# Fitting a helical minibinder to an anticodon binding domain

How does a small protein grip a surface where oily side chains lie among charged and polar ones? Covering the oily groups is favorable, but any polar group buried along the way gives up water and needs a new partner. That is the problem at this site on an anticodon binding domain protein from Rhabditida.

Target sequence: MVDLRFNTTFQAKIIRIHESVNAYAREVKNKLYSEGFEVEFDEYCPDTLNKQIRRAMQAQFNFILVVGQKEMKNSTVNVRTRDNQGRREVHLDELIAIFRRLEAEYTKECDVLPF

The starting binder has 67 residues and meets the target with two helices: SQKEIEALEAKNEILEIILEILHRFLENNPGASSSIKKIVERMIDMIDEMIYDYLEEYEKALIAANQ

In silico complex, binder last:
Amino acid sequence: MVDLRFNTTFQAKIIRIHESVNAYAREVKNKLYSEGFEVEFDEYCPDTLNKQIRRAMQAQFNFILVVGQKEMKNSTVNVRTRDNQGRREVHLDELIAIFRRLEAEYTKECDVLPF
Amino acid sequence: SQKEIEALEAKNEILEIILEILHRFLENNPGASSSIKKIVERMIDMIDEMIYDYLEEYEKALIAANQ
Repeated sequence: MVDLRFNTTFQAKIIRIHESVNAYAREVKNKLYSEGFEVEFDEYCPDTLNKQIRRAMQAQFNFILVVGQKEMKNSTVNVRTRDNQGRREVHLDELIAIFRRLEAEYTKECDVLPF
Repeated sequence: SQKEIEALEAKNEILEIILEILHRFLENNPGASSSIKKIVERMIDMIDEMIYDYLEEYEKALIAANQ
């Protein structure tokens, strides 16, 4: 009964609403990557938003990070999980802190830990 | 349901078309007055918000369909 969602680093997919914010989406990817997190962004994706969301859910990304004009202006991302259906605009620095906390919690759940 | 998913997808396709038209307006009309540009930018923000509402419903429908 292994939850494959947690067998590697946290995986996130960035989906931008419109190509006009591609530079910001790349900045988000680069910042998360520099902090040690795996993140995917396909800047030249020809797919509609519907297809991108569906494919990200089918690929079982832990997090879907949506960015539009508001997020670009505020230095935020709209954070969505497969199980969490609420909208949540989160500043990029806060997102990194959340990812750090989840990473620590995931390690404590591992069977090989000394407790 | 599948019919609900198809209806949501059709509605969002309209939102994406409108969004592209608004962005193309800004790109093709750099000489437009700042008042007109601000109105179009506010319309883009409104469409973005509608897309976020759509995403919430769409993700829920996809999860339900996969269970």

All structures and outcomes here are a computational model's judgment, with nothing measured at the bench. Substitutions are always in the binder, and each variant is made from and compared with the baseline, the best design so far.

## 1. What do Glu9Pro and Asp45Ile do together?

Prediction: The pair is expected to impair binding severely.

In the baseline, Glu9 contacts target Asn50 and forms a salt bridge with target Arg54, while Asp45 pairs with target Lys73. The variant cannot be placed reliably, so its contacts are unknown. Proline may disrupt the first helix and isoleucine cannot pair with lysine, but their effects are not separated. Both are discarded.

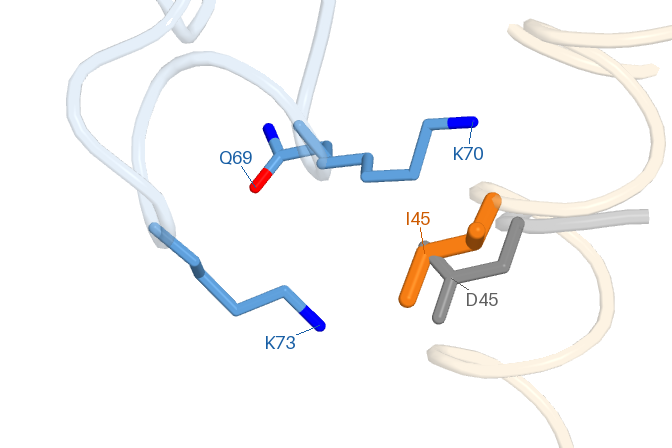
Asp45Ile, overlaid on the baseline pose near target Gln69, Lys70 and Lys73, with the old side chain gray, the new one orange and target residues blue. Each close-up shows one of several predicted models, with close polar atoms joined by dashes; a bond that most other predictions lack is treated as absent in the text.

## 2. How does Glu49Asp fare?

Prediction: Modelled binding is about the same.

Glu49, on the second helix, forms salt bridges with target Lys70 and Arg87. The shorter aspartate only grazes Lys70, and binder Asp53 also loses its bridge to Arg87. These charge pairs seem to add little, perhaps because water competes for them. Glu49 stays.

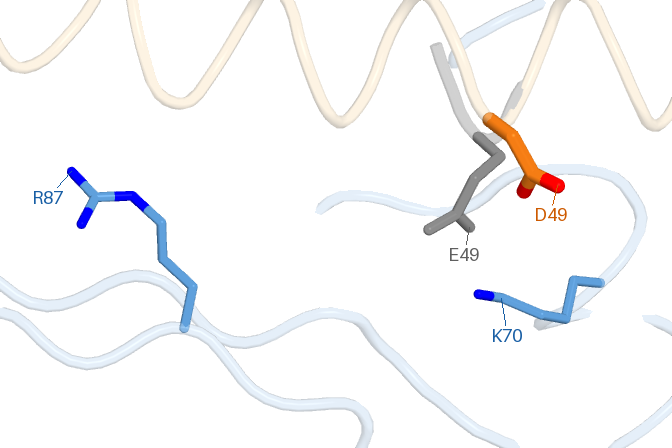
Glu49Asp beside target Lys70 and Arg87.

## 3. What follows from Glu59Asp with Leu62Ile?

Prediction: This variant is predicted to bind more weakly.

Late in the second helix, Asp59 keeps the salt bridge to target Arg80 but loses glutamate's packing against target Met57 and Arg80. Ile62 still meets Met57 but gives up leucine's contact with target Arg54. Reduced packing is a plausible cause, at either position or both. The baseline stands.

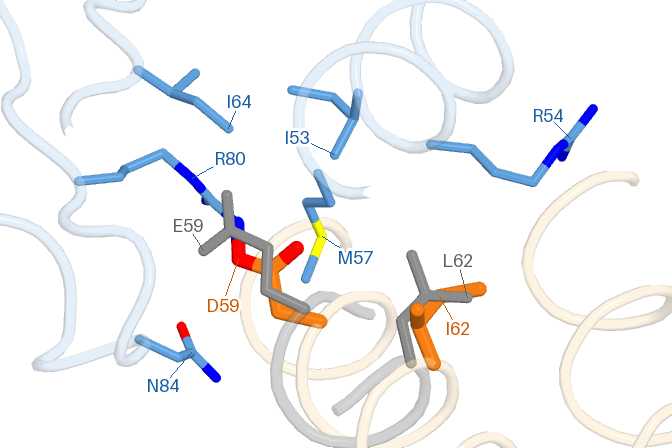
Glu59Asp and Leu62Ile with target Arg54, Met57 and Arg80.

## 4. What about Glu9Phe and Lys60Leu?

Prediction: The computed effect is neutral.

Phe9 loses the salt bridge to target Arg54 but preserves the packing and backbone hydrogen bond with target Asn50. Leu60 rests against target Asn84, where lysine met Gln85. The added hydrophobic surface brings no evident net benefit, and neither substitution is kept.

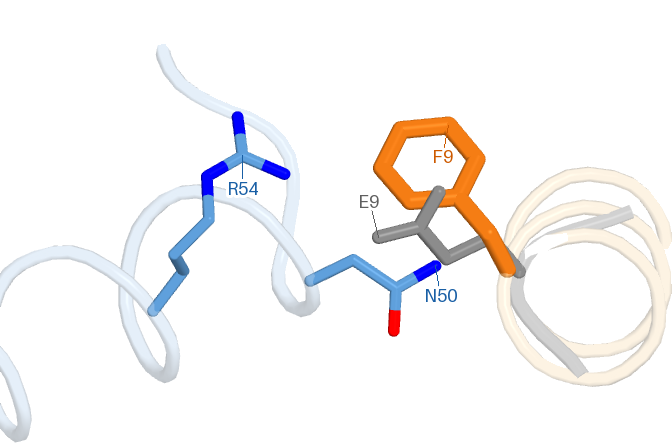
Glu9Phe near target Asn50 and Arg54.

## 5. Does Glu56Asp make a difference?

Prediction: The substitution is predicted to improve binding.

Glu56, on the second helix, only brushes target Arg80, Gln85 and Arg87. Aspartate forms salt bridges with both arginines and packs against Arg87, although binder Tyr52 and Asp53 lose their contacts with that residue. Since the charge is unchanged, the gain probably comes from where the shorter side chain holds it. Asp56 joins the baseline.

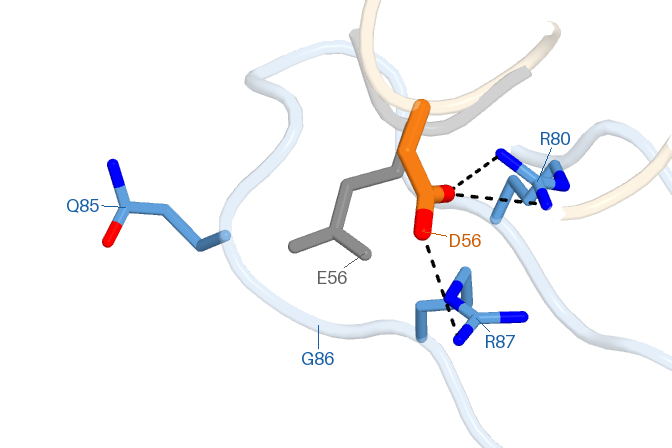
Glu56Asp among target Arg80, Gln85 and Arg87.

## 6. What happens with Ile44Pro and Leu62Ala?

Prediction: The predicted effect is strongly negative.

Ile44 hardly reaches target Gln69, but it sits within the second helix, where proline would remove a backbone hydrogen bond. Alanine lacks the bulk that Leu62 lays against target Arg54 and Met57. Either could be responsible, and no dependable bound structure emerges to help decide. Both are dropped.

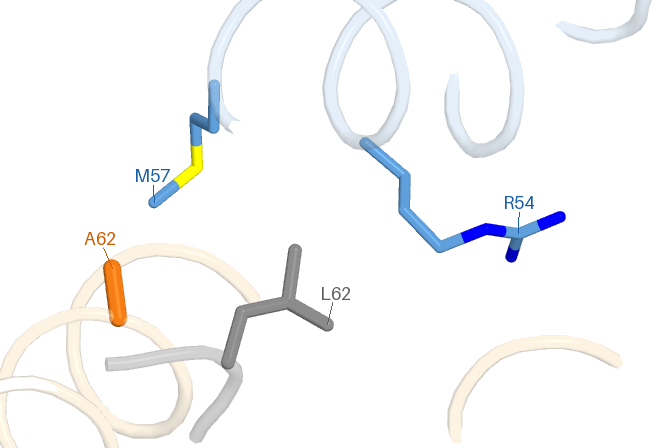
Leu62Ala, overlaid on the baseline pose beside target Arg54 and Met57.

## 7. How do His23Gln and Glu59Trp compare with the baseline?

Prediction: Together they are predicted to impair binding.

On the first helix, Gln23 keeps histidine's contact with target His18 and trades packing on target Gln69 for a hydrogen bond to Ser20. Trp59 spreads over target Ile53, Met57, Ile64 and Arg80 but forfeits the Arg80 salt bridge. Binder Ile63 loses touch with Met57, so the large ring may unsettle its neighbors, though Gln23 could also contribute. Neither is retained.

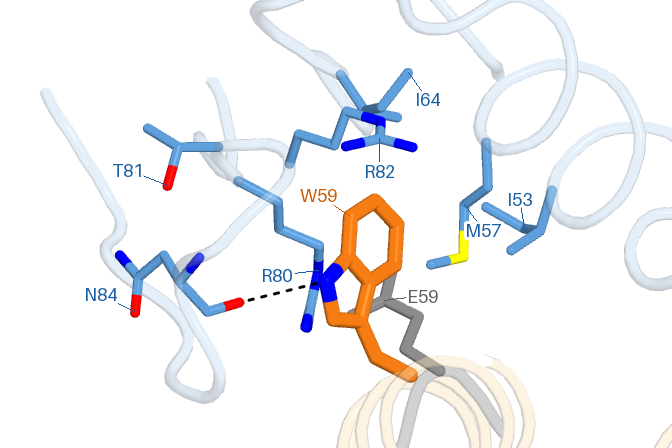
Glu59Trp with target Ile53, Met57, Ile64 and Arg80.

## 8. Where do Glu16Asn and Glu59Met lead?

Prediction: Binding is expected to hold steady.

Glu16, on the first helix, packs against target Leu49 and hydrogen bonds to its backbone, whereas asparagine makes no lasting contact. Met59 loses the bridge to target Arg80 but touches target Met57 and Asn84. New contacts elsewhere, including a backbone hydrogen bond from binder Tyr52 to Arg80, may compensate. The baseline is unchanged.

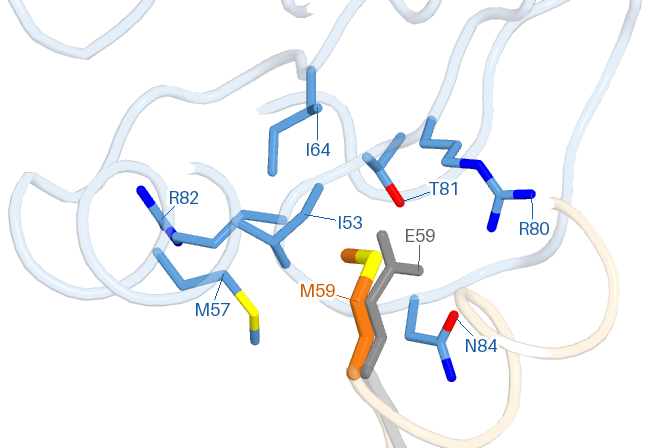
Glu59Met near target Met57, Arg80 and Asn84.

## 9. What does Glu9Ala do alone?

Prediction: Little changes in computed binding.

Like phenylalanine, alanine keeps the packing and backbone hydrogen bond with target Asn50 while losing the bridge to target Arg54. That bridge looks dispensable, so its loss is unlikely to explain variant 1. Glu9 remains.

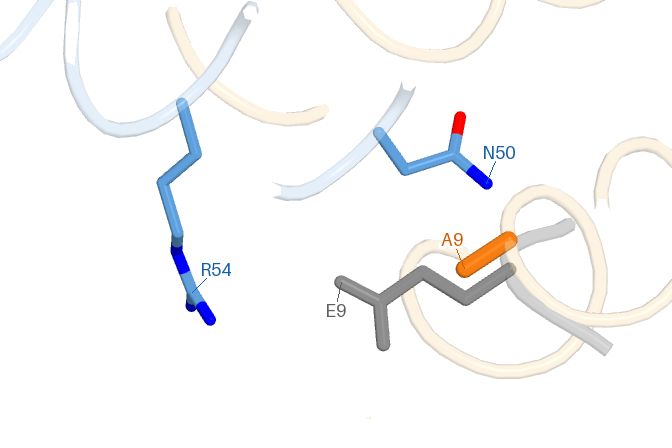
Glu9Ala beside target Asn50 and Arg54.

## 10. What is the effect of Asp48Glu?

Prediction: The variant is predicted to bind more tightly.

Asp48, on the second helix, touches target Ile17 and hydrogen bonds to the backbone of target Gln69. Glutamate preserves both and adds packing against target Gly68 and Gln69. The extra methylene apparently improves the fit enough to outweigh approaching the like charge of target Glu71. Glu48 is carried forward.

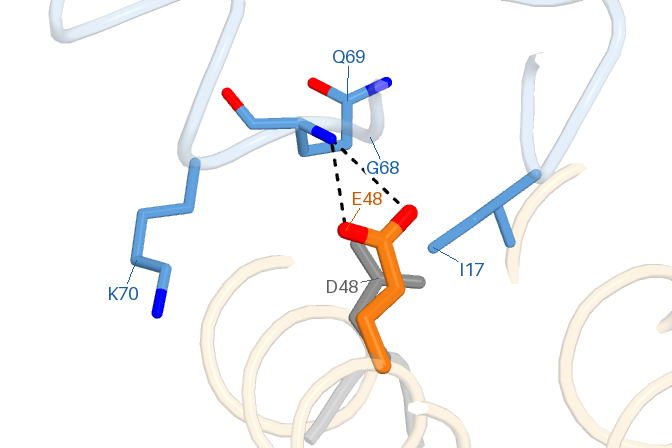
Asp48Glu with target Ile17, Gly68 and Gln69.

## 11. How does the site respond to Tyr58Glu?

Prediction: The modelled effect is negligible.

Tyr58, on the second helix, lies against target Asn50 and hydrogen bonds to target Arg54. Glutamate engages the same partners, packing and hydrogen bonding with Asn50 and forming a salt bridge with Arg54. Suitable polar contacts can seemingly stand in for the ring. The baseline keeps tyrosine.

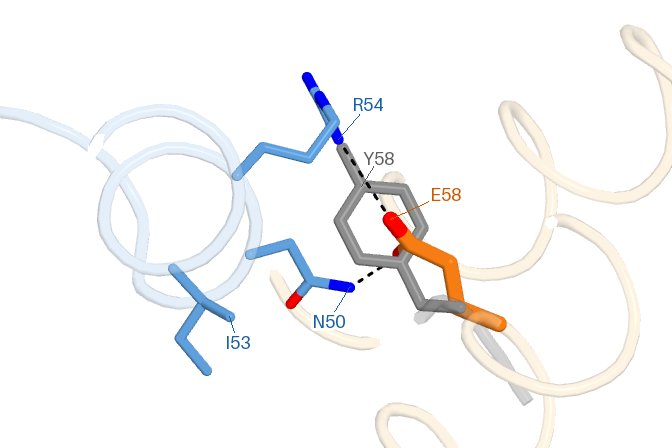
Tyr58Glu near target Asn50, Ile53 and Arg54.

## 12. What comes of Tyr52His with Tyr54Thr?

Prediction: The predicted effect is positive.

Midway along the second helix, Tyr52 nestles against target Ile17, Val66, Glu71 and Asn78. Histidine keeps most of that packing and the hydrogen bond to Glu71, while adding contact with target Arg87 and side-chain and backbone hydrogen bonds to target Arg80. Tyr54 only skims target Asn50, and threonine has no steady partner. The contacts point to the smaller, more polar ring at 52, but its contribution is not isolated. Both substitutions enter the baseline.

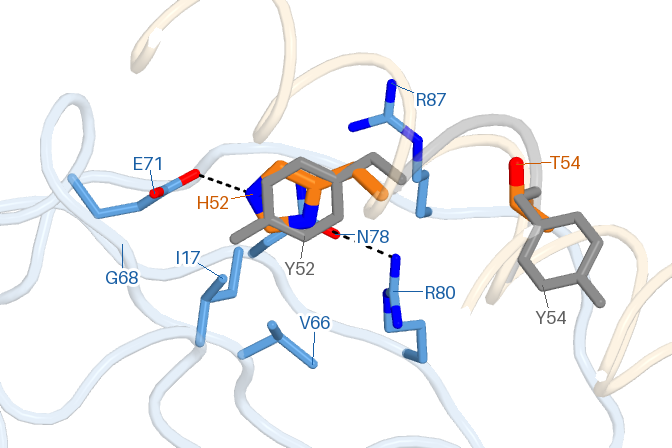
Tyr52His and Tyr54Thr with target Ile17, Val66, Glu71, Asn78 and Arg80.

## 13. What does Glu59Met do by itself?

Prediction: Expected binding stays level.

Methionine retains glutamate's packing against target Ile53 and Met57. It gives up the hydrogen bond to target Asn84 and replaces the salt bridge to target Arg80 with packing, while binder Asp56 picks up bridges to target Arg80 and Arg87. A long, flexible side chain may matter more here than charge. Glu59 stays.

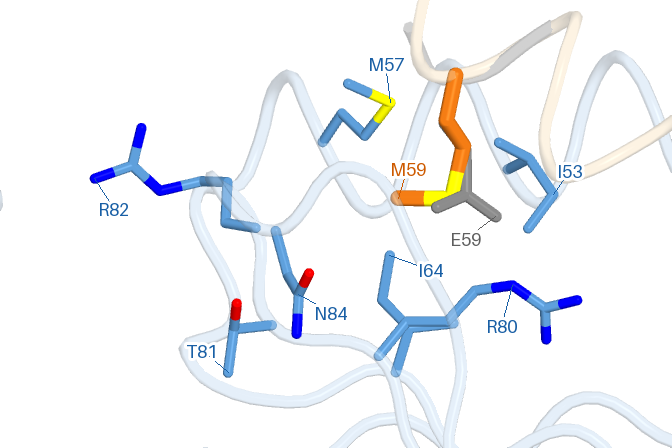
Glu59Met among target Ile53, Met57, Arg80 and Asn84.

## 14. How does Glu41His turn out?

Prediction: No appreciable shift in binding is computed.

Glu41, early in the second helix, makes a backbone hydrogen bond with target Gln69, while histidine has no persistent target contact. That bond appears to contribute little, and the substitution is not adopted.

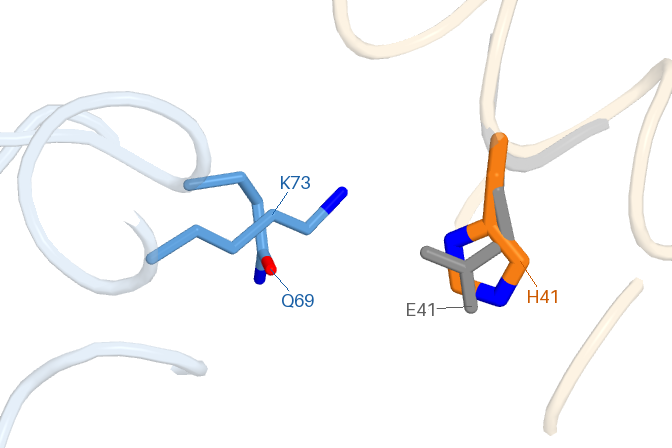
Glu41His near target Gln69 and Lys73.

## 15. What results from Ala7Arg and Asn12Ser?

Prediction: The pair is predicted to improve binding.

Both lie on the first helix, where neither alanine nor arginine at 7 steadily contacts the target. Ser12 loses asparagine's hydrogen bond to target Asn50, and binder Glu9 loses its backbone bond there. Meanwhile, binder Glu13 gains a hydrogen bond to Asn50 and packs against target Thr48. This exchange does not clearly explain the gain. Both substitutions are kept.

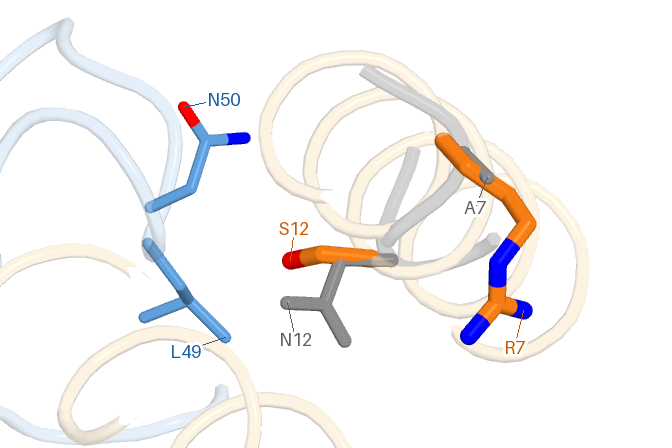
Asn12Ser and Ala7Arg with target Leu49 and Asn50.

## 16. What if Tyr58Met accompanies Ile63Val?

Prediction: The variant is expected to bind more weakly.

Met58 still touches target Asn50 but lacks tyrosine's packing on target Ile53 and hydrogen bond to Arg54. Ile63 covers target Met57, Asp83 and Asn84, whereas valine scarcely reaches Met57. Binder Asp56 also loses its hydrogen bonds to Asn84. Either substitution could account for the decline, and the baseline stands.

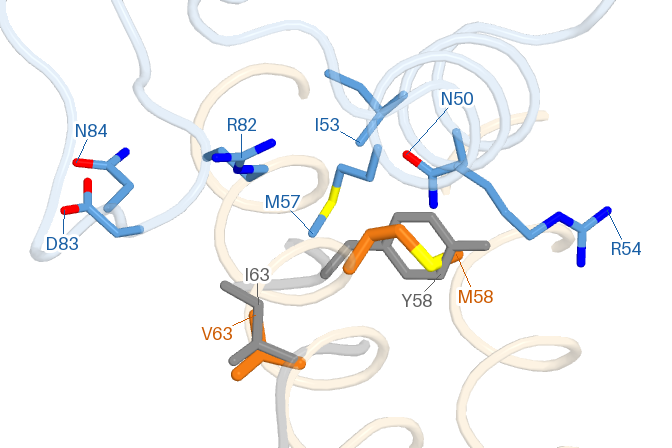
Ile63Val and Tyr58Met with target Asn50, Ile53, Arg54, Met57 and Asn84.

## 17. How do Glu48Thr and Tyr58Leu fare?

Prediction: Their predicted effect is negative.

Thr48 keeps contact with target Ile17 but loses the packing against target Gly68 and Gln69 and the hydrogen bond to the Gln69 backbone. Leu58 holds target Asn50 while losing Ile53 and Arg54. Both replacements probably lack the reach for the former polar partners, though their costs cannot be separated. Neither is kept.

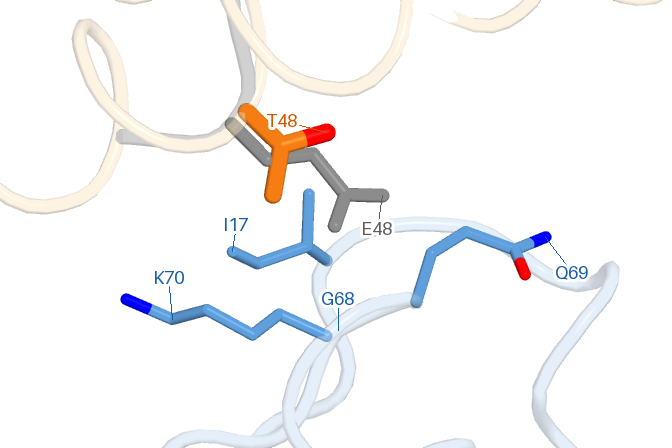
Glu48Thr beside target Ile17, Gly68 and Gln69.

## What does this target want from a binder?

The best design overall is variant 15: SQKEIERLEAKSEILEIILEILHRFLENNPGASSSIKKIVERMIDMIEEMIHDTLDEYEKALIAANQ

It carries Ala7Arg, Asn12Ser, Asp48Glu, Tyr52His, Tyr54Thr and Glu56Asp. Its interface is modelled with confidence, and it is predicted to bind far more tightly than the starting design.

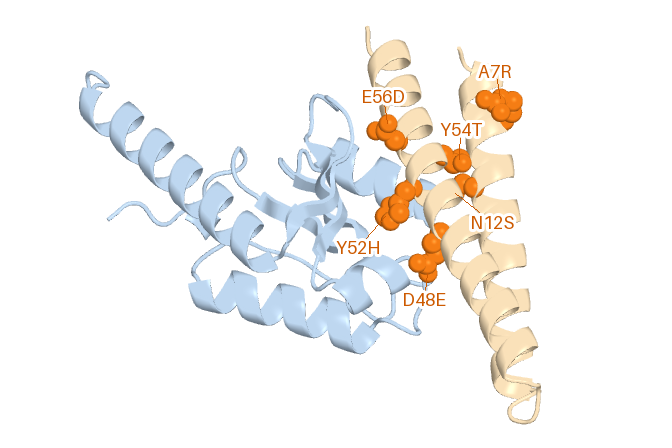
The final complex, with the target pale blue, the binder pale orange and side chains that differ from the start as orange spheres.

The predictions favor an interface carried mainly by the binder's second helix, with side-chain length tuned to each position. Glutamate suits 48, where it lies along target Gly68 and Gln69, while aspartate suits 56, near target Asn84 and Arg87. Between them, a ring that both packs and hydrogen bonds fits 52, with histidine favored in the company of Thr54. Binder Ile51, Leu55, Leu62 and Ile63 supply hydrophobic cover across target Ile17, Leu49, Ile53 and Met57.

Binder position 58 appears to need a polar tip that reaches target Arg54, as tyrosine and glutamate do. Position 59 accepts a long, flexible chain, either glutamate or methionine. On the first helix, position 9 tolerates both small and large residues, and Arg7 with Ser12 is favored for unclear reasons.

Above all, the predictions argue against proline within the helices. They also disfavor variants with threonine at 48, purely hydrophobic residues at 58, aspartate or tryptophan at 59, or reduced packing at 62 and 63. Each of these cautions comes from paired substitutions, so the clearest guidance remains the longer acid at 48 and the shorter one at 56.